The target is a PqqD family protein from an Acidobacteriota bacterium.

Target sequence: MKRKRNFLAMTPLRARDWNVGEDGRVRVLVPRYGSHRFGRWLAARVDRGPIRVRLDQTGSLVWKACDGTRNVAQIAEQVAPDLQAGSDEIHDRMSTYFRELEVSRFIRWQ

Starting nanobody, numbered sequentially along the chain: QVQLQESGGGLVQAGGSLRLSCAAAGRTSRINTMGWFRQAPGKEREFVGTMRWSDGSTYYADSVKGRFIISRDNAKNTVYLQMNSLKPEDTAVYYCAAELSLSEFMYLDFYWGQGTQVTVSS

Folding the sequences together gives this model.
């Protein structure tokens, strides 16, 4: 229980390019070959765009809230109506999601 | 990390039938949805139908509803498109498509196979 509170106080900031599709859902853009000089050179040669990761409706709402002004607890409260679950369950699901975002380098912490 | 291989295209007379296959290889355990799109010459790629992998539920474009049937084998690595009562208007390159689930909130967007030509003659 105590470790969740420390995580809940952390403030995420988006660290990837992204856009919104016609369905209103976010696509996070991930470079196929890295962002260093060789990777960019290779990407231009193989005529392939970045990998697009589509977020569902709740995932998109969380992503849009990761603007560096809200902590994890505040974001969880903002999206809680979409999840229809108890507070502890919502915090667990959000902790899992934010860990995935961190490991994938989609966000950084302020 | 999923490779899609379409097969079964060809030439068929109007009113005939044809079955397309799409075999998926690689990390197929994460498939969320598979489906079919098509592109006629000079037109944009259009939706044909999809199947949700978890429960097998299907959804079809109005133009093919009742004539086309999406199915899969029990191994869940191959999706089929049974095309019945074919019309010249069904002539197109048919593409298999797949969407992979990464986690509860994240998916890979649709990506496509190479396509297979279907030609319906009068």
């Amino acid at each position: 229980m105590k470790r969740k509170r420390n995580f809940l106080a952390m403030t995420p900031l988006r660290a990837r390019d992204w856009n919104v599709g016609e369905d209103g859902r976010v696509r996070v853009l991930v470079p196929r070959y890295g962002s260093h000089r060789f990777g960019r050179w290779l990407a231009a040669r193989v005529d392939r765009g970045p990998i697009r990761v589509r977020l569902d409706q709740t995932g998109s709402l969380v992503w849009k809230a990761c603007d560096g002004t809200r902590n994890v607890a505040q974001i969880a409260e903002q999206v809680a109506p979409d999840l229809q679950a108890g507070s502890d369950e919502i915090h667990d699901r959000m902790s899992t999601y934010f860990r995935e975002l961190e490991v994938s380098r989609f966000i950084r912490w302020q | 990390q999923v490779q899609l291989q379409e097969s079964g295209g060809g030439l068929v007379q109007a009113g005939g039938s044809l079955r397309l296959s799409c075999a998926a290889a690689g990390r197929t355990s994460r498939i969320n949805t598979m489906g079919w799109f098509r592109q006629a010459p000079g037109k944009e790629r259009e939706f044909v139908g999809t199947m949700r992998w978890s429960d097998g539920s299907t959804y079809y474009a109005d133009s093919v509803k009742g004539r086309f049937i999406i199915s899969r084998d029990n191994a869940k690595n191959t999706v089929y498109l049974q095309m019945n009562s074919l019309k010249p208007e069904d002539t197109a390159v048919y593409y298999c498509a797949a969407e992979l689930s990464l986690s509860e909130f994240m998916y890979l967007d649709f990506y496509w196979g190479q396509g297979t030509q279907v030609t319906v003659s009068s």

All structures and binding effects here were predicted from modelled interfaces, not measured.

The first mutant, E99I/F105W, changed the starting template in CDR3. Glu99 had formed a salt bridge with target Arg54. Phe105 had made a backbone hydrogen bond with target Asp56 and packed against it and the helical residues Thr58, Gly59, Leu83, Met94 and Tyr97. The predicted effect was negative. No reliable pose emerged, and either the lost charge or the bulkier ring could have been responsible.

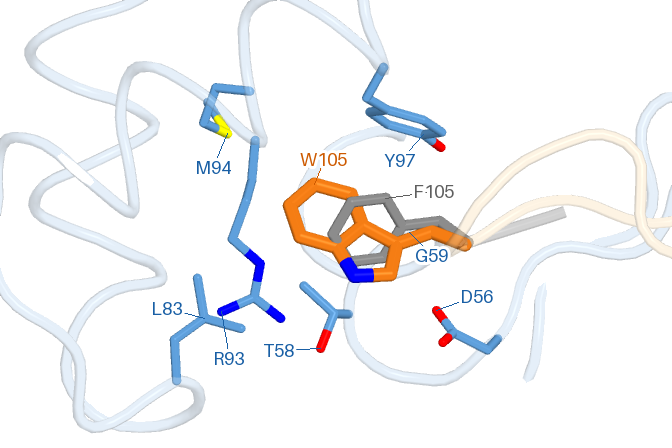
F105W beside target Asp56, Met94 and Tyr97, with the old side chain gray, the new one orange and target residues blue. These views use one predicted model apiece and draw its polar contacts as dashes; the description keeps to bonds found in a majority of the models.

L102V/M106K replaced Leu102, which lay against Val53 on a target strand, and Met106, which contacted target Val53, Leu55, Tyr97, Glu100 and Phe106. Predicted binding was much weaker. The complex could not be modelled with confidence. Lysine may have brought a charge into a largely nonpolar patch, though the shorter valine could also have contributed.

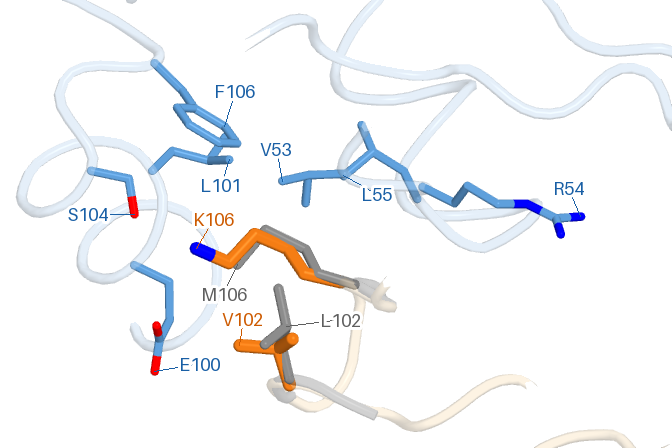
L102V/M106K with target Val53, Leu55, Glu100 and Phe106.

Y107V altered a binder residue whose backbone was hydrogen-bonded to that of target Arg54. This mutant ranked worse, and its placement was uncertain. Valine can make the same backbone bond, so the aromatic side chain probably helped to support the loop or cover the target's strand.

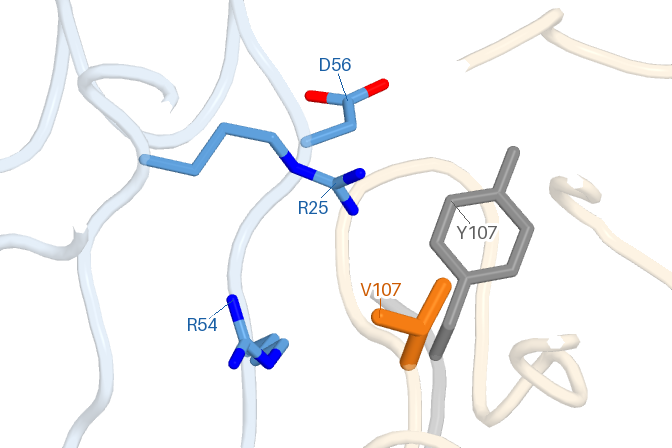
Y107V near target Arg25, Arg54 and Asp56.

F105Y added a hydroxyl to the binder ring that rested among target Gly59, Leu83, Met94 and Tyr97. The change was computed to be strongly unfavorable. No dependable pose was found, but the pocket may have offered neither room nor a hydrogen-bond partner at the ring's tip.

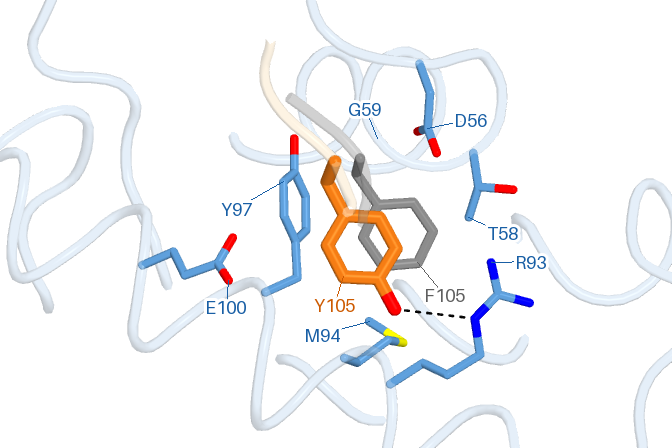
F105Y among target Thr58, Gly59, Met94 and Tyr97.

S103G removed the side chain of binder Ser103, which had hydrogen-bonded to Glu100 on a target helix. By the model, the mutant was less likely to bind, and it had no well-defined pose. Glycine may have both forfeited the bond and loosened CDR3.

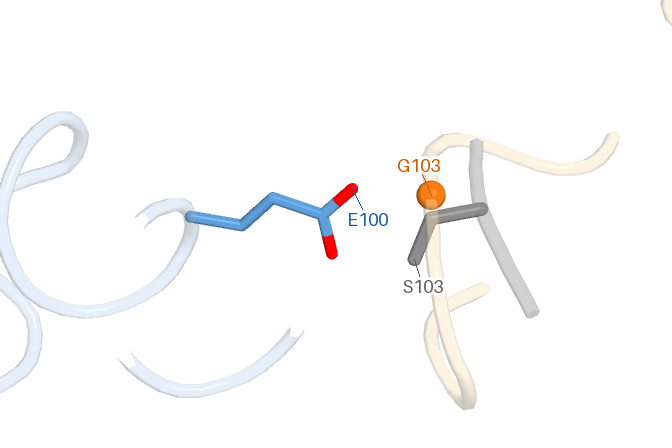
S103G next to target Glu100.

M106Y/Y107W enlarged Met106, from the patch around target Val53 and Leu55, and Tyr107, the backbone partner of target Arg54. The predicted effect was negative. The model gave no trustworthy arrangement. A rigid ring might have fitted poorly where flexible methionine had sat, but the pair did not separate the two effects.

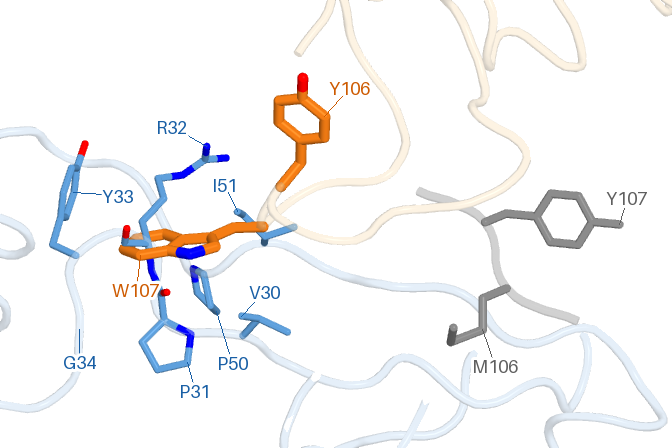
M106Y/Y107W laid onto the template's pose, with target Val30, Arg32, Tyr33 and Ile51.

In L102I/E104S, the residues replaced were Leu102, in contact with target Val53, and Glu104, salt-bridged to target Arg93. Predicted binding weakened, and the binder's position was unresolved. Serine could not keep the charge pair and isoleucine branches closer to the backbone, so either might have mattered.

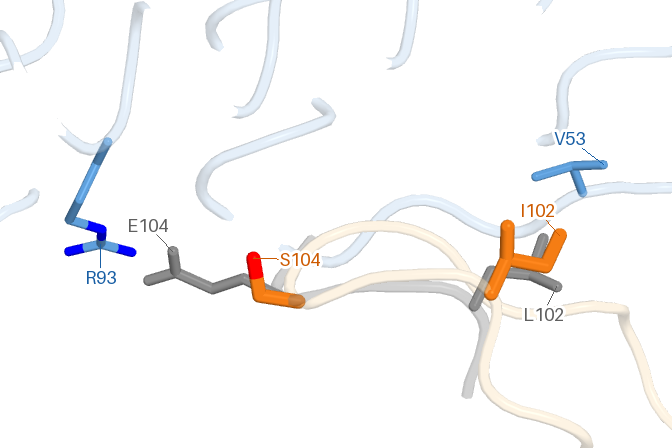
L102I/E104S with target Val53 and Arg93.

S101R changed a CDR3 serine that had no consistent contact with the target. The mutant ranked better and became the template. Arg101 made no lasting contact either, so the interface did not explain the gain; an effect on loop shape or overall charge was possible.

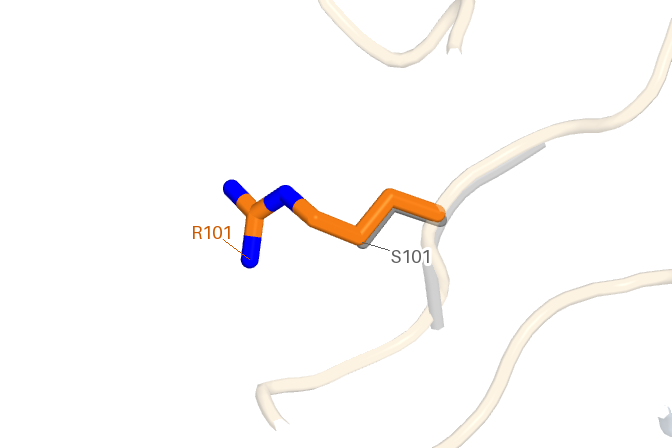
S101R, with no target residue close enough to draw.

L102Y/F105E replaced the binder leucine on target Val53 and the phenylalanine in the helical pocket. It was computed to be highly unfavorable. No convincing pose remained. Burying a carboxylate near target Leu83 and Met94 would probably be costly, although Tyr102 may have shared the blame.

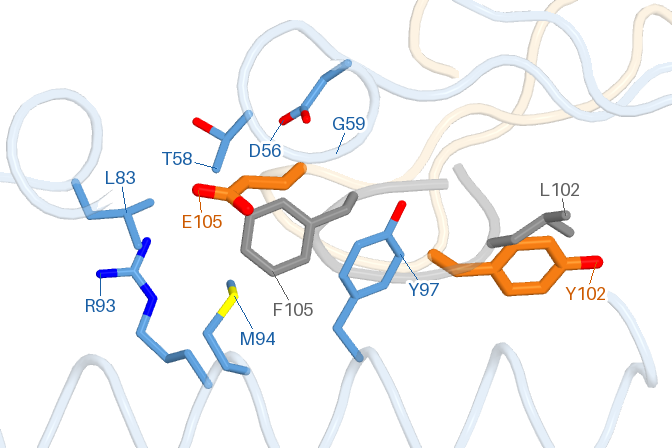
L102Y/F105E laid onto the template's pose, with target Asp56, Leu83, Met94 and Tyr97.

F105V put a small nonpolar side chain in place of the ring in that same pocket. Predicted binding was weaker. Val105 kept the backbone bond and the packing with target Asp56 and Tyr97, but no longer reached Thr58, Gly59, Leu83 or Met94. Binder Glu104 lost its salt bridge to target Arg93, and binder Met106 exchanged target Tyr97 for Leu101. Valine apparently left the pocket underfilled, with nothing sufficient to compensate.

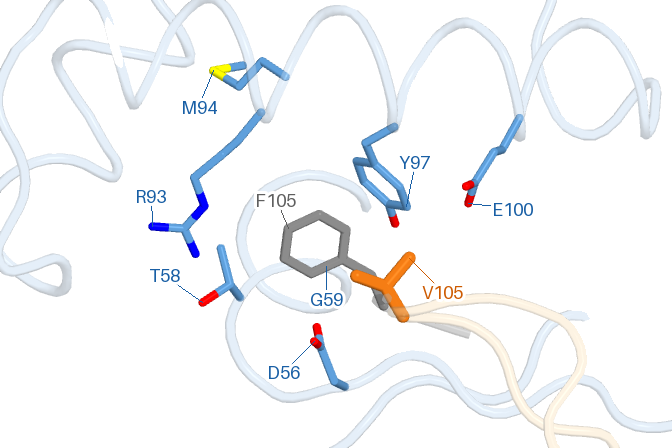
F105V with target Asp56, Gly59, Met94 and Tyr97.

E99L/F105Q substituted Glu99, the charge partner of target Arg54, along with the pocket-filling Phe105. The mutant ranked far worse and could not be placed reliably. It plausibly suffered both from losing the salt bridge and from bringing a polar amide into nonpolar surroundings.

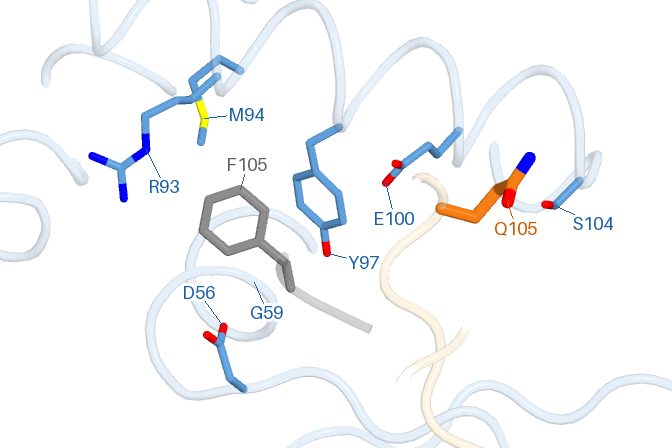
F105Q laid onto the template's pose, with target Asp56, Met94 and Tyr97.

T33I/D109E combined changes in CDR1 and CDR3. Thr33 had no persistent target contact. In the template, Asp109 formed salt bridges with target Arg27 and Arg52, made a backbone hydrogen bond with Arg52, and packed against Arg52 and Arg54. The predicted effect was positive, and both substitutions were carried forward. Glu109 kept the Arg27 bridge, the backbone bond and the Arg54 packing, while its other bridge moved from Arg52 to Arg54. Its longer reach may have suited this arginine cluster, but Ile33, though still without steady contact, could have helped indirectly.

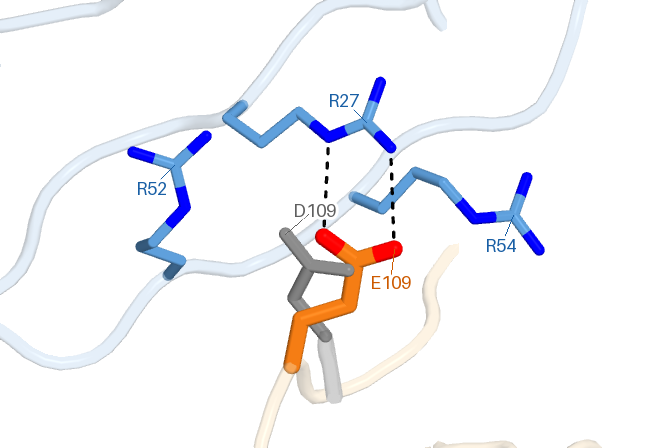
D109E with target Arg27, Arg52 and Arg54.

E104Y/F105T replaced the binder's salt bridge partner for target Arg93 and the neighboring pocket phenylalanine. Predicted binding was essentially unchanged, and the template was kept. Tyr104 only grazed target Asp56. Thr105 retained the backbone bond and the packing with target Asp56 and Tyr97, and added a hydrogen bond to target Glu100, while binder Met106 gained contact with target Leu101. The new bond, which valine could not offer, may have offset the emptier pocket, although the template and position 104 also differed from the valine mutant.

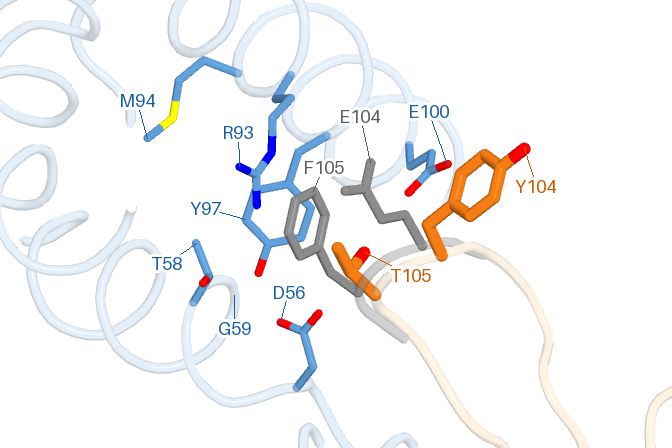
E104Y/F105T with target Asp56, Arg93, Tyr97 and Glu100.

S29D/R30I changed two CDR1 residues, neither in regular contact with the target. By the model, this mutant was more likely to bind, and it became the template. The new residues made no stable contacts that would explain the result. A more negative binder might have suited the arginine-rich target, but the earlier gain from S101R argued against a simple charge rule.

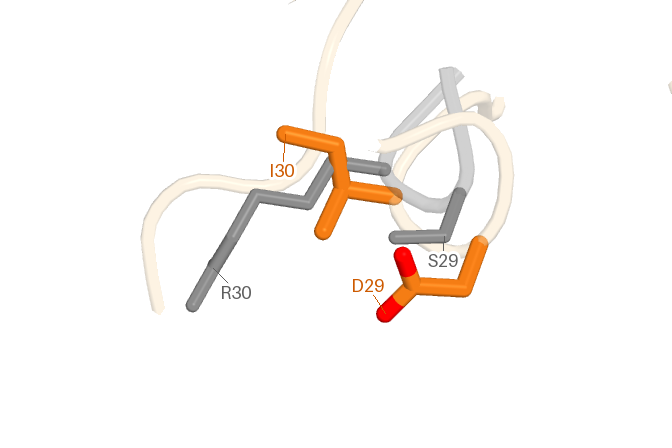
S29D/R30I, with no target residue near enough to show.

S103N/Y107W altered Ser103, hydrogen-bonded to target Glu100, and Tyr107, which now packed against target Arg54 as well as bonding to its backbone. It ranked about level with the template and was not adopted. Asn103 kept the hydrogen bond and also packed against Glu100, while Trp107 kept the Arg54 contacts and extended to target Leu55 and Asp56. Binder Met106 gained target Leu101. Binder Phe105 gained target Thr96 but lost Thr58 and Asp56, including the backbone bond. The gains and losses appeared to cancel.

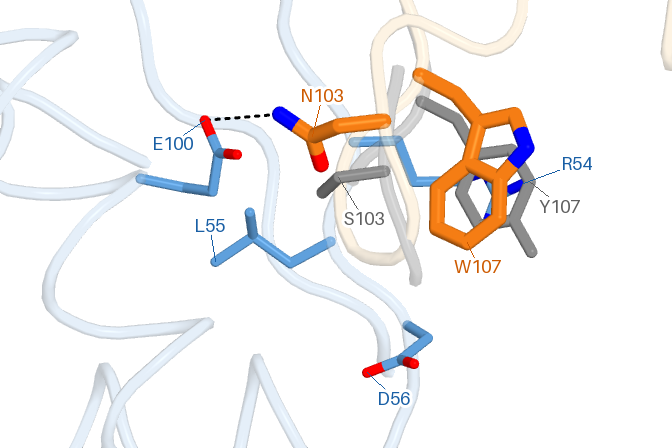
S103N/Y107W with target Arg54, Leu55, Asp56 and Glu100.

E99I/E109D replaced Glu99, salt-bridged to target Arg54, and reverted Glu109, which bridged target Arg27 and Arg54. The predicted effect was strongly negative. Ile99 scarcely reached Arg54, and binder Tyr107 stopped packing against it. Asp109 retained both salt bridges and the backbone bond with target Arg52. Loss of the Glu99 charge was therefore the likelier cause, though it was never tested alone.

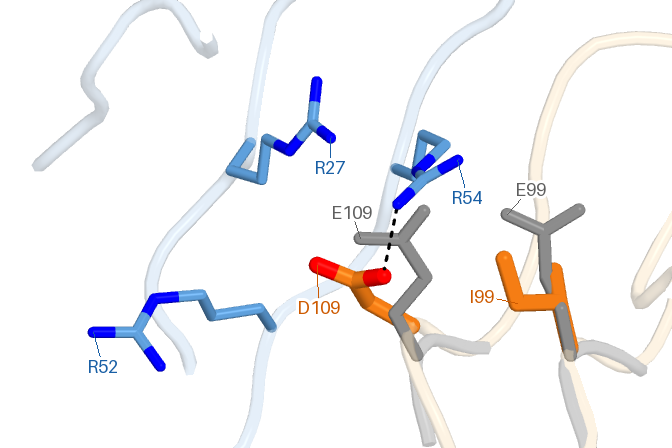
E99I/E109D with target Arg27, Arg52 and Arg54.

The best design carried S29D/R30I/T33I/S101R/D109E. It ranked far better than the starting nanobody and had a confidently predicted interface.

Final sequence: QVQLQESGGGLVQAGGSLRLSCAAAGRTDIINIMGWFRQAPGKEREFVGTMRWSDGSTYYADSVKGRFIISRDNAKNTVYLQMNSLKPEDTAVYYCAAELRLSEFMYLEFYWGQGTQVTVSS

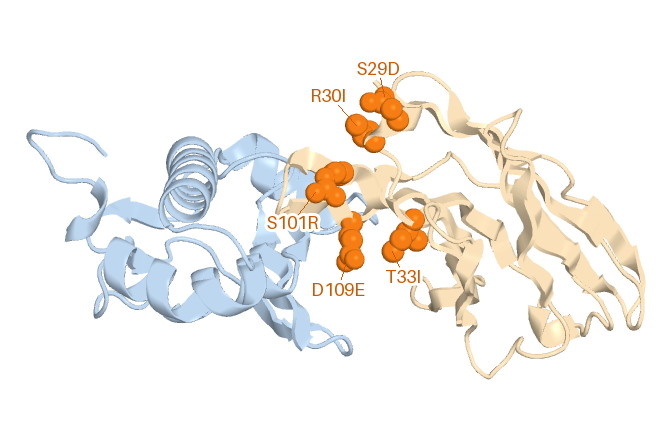
The final complex, with the target pale blue, the binder pale orange and the side chains that differ from the start as orange spheres.

The predictions favored a CDR3 that ran along the target's Arg52 to Asp56 stretch, making backbone hydrogen bonds from binder positions 105, 107 and 109. Acidic side chains at 99 and 109 met the target's Arg27 and Arg54, and every mutant with a nonpolar residue at 99 ranked worse, always alongside another change. Phenylalanine at 105 filled the helical pocket. Tyrosine and valine were disfavored there, as were pairs containing tryptophan, glutamate or glutamine, while threonine broke even in combination with Tyr104.

Leu102 and Met106 covered the nonpolar patch around target Val53, and no pair that replaced either was tolerated. The model preferred a small hydrogen-bonding residue at 103, facing target Glu100, and an aromatic at 107, so glycine and valine, respectively, were the choices to avoid. The salt bridge from binder Glu104 to target Arg93 seemed more dispensable. The predicted gains came from preserving this core while changing position 109 and residues without steady target contacts in CDR1 and at 101.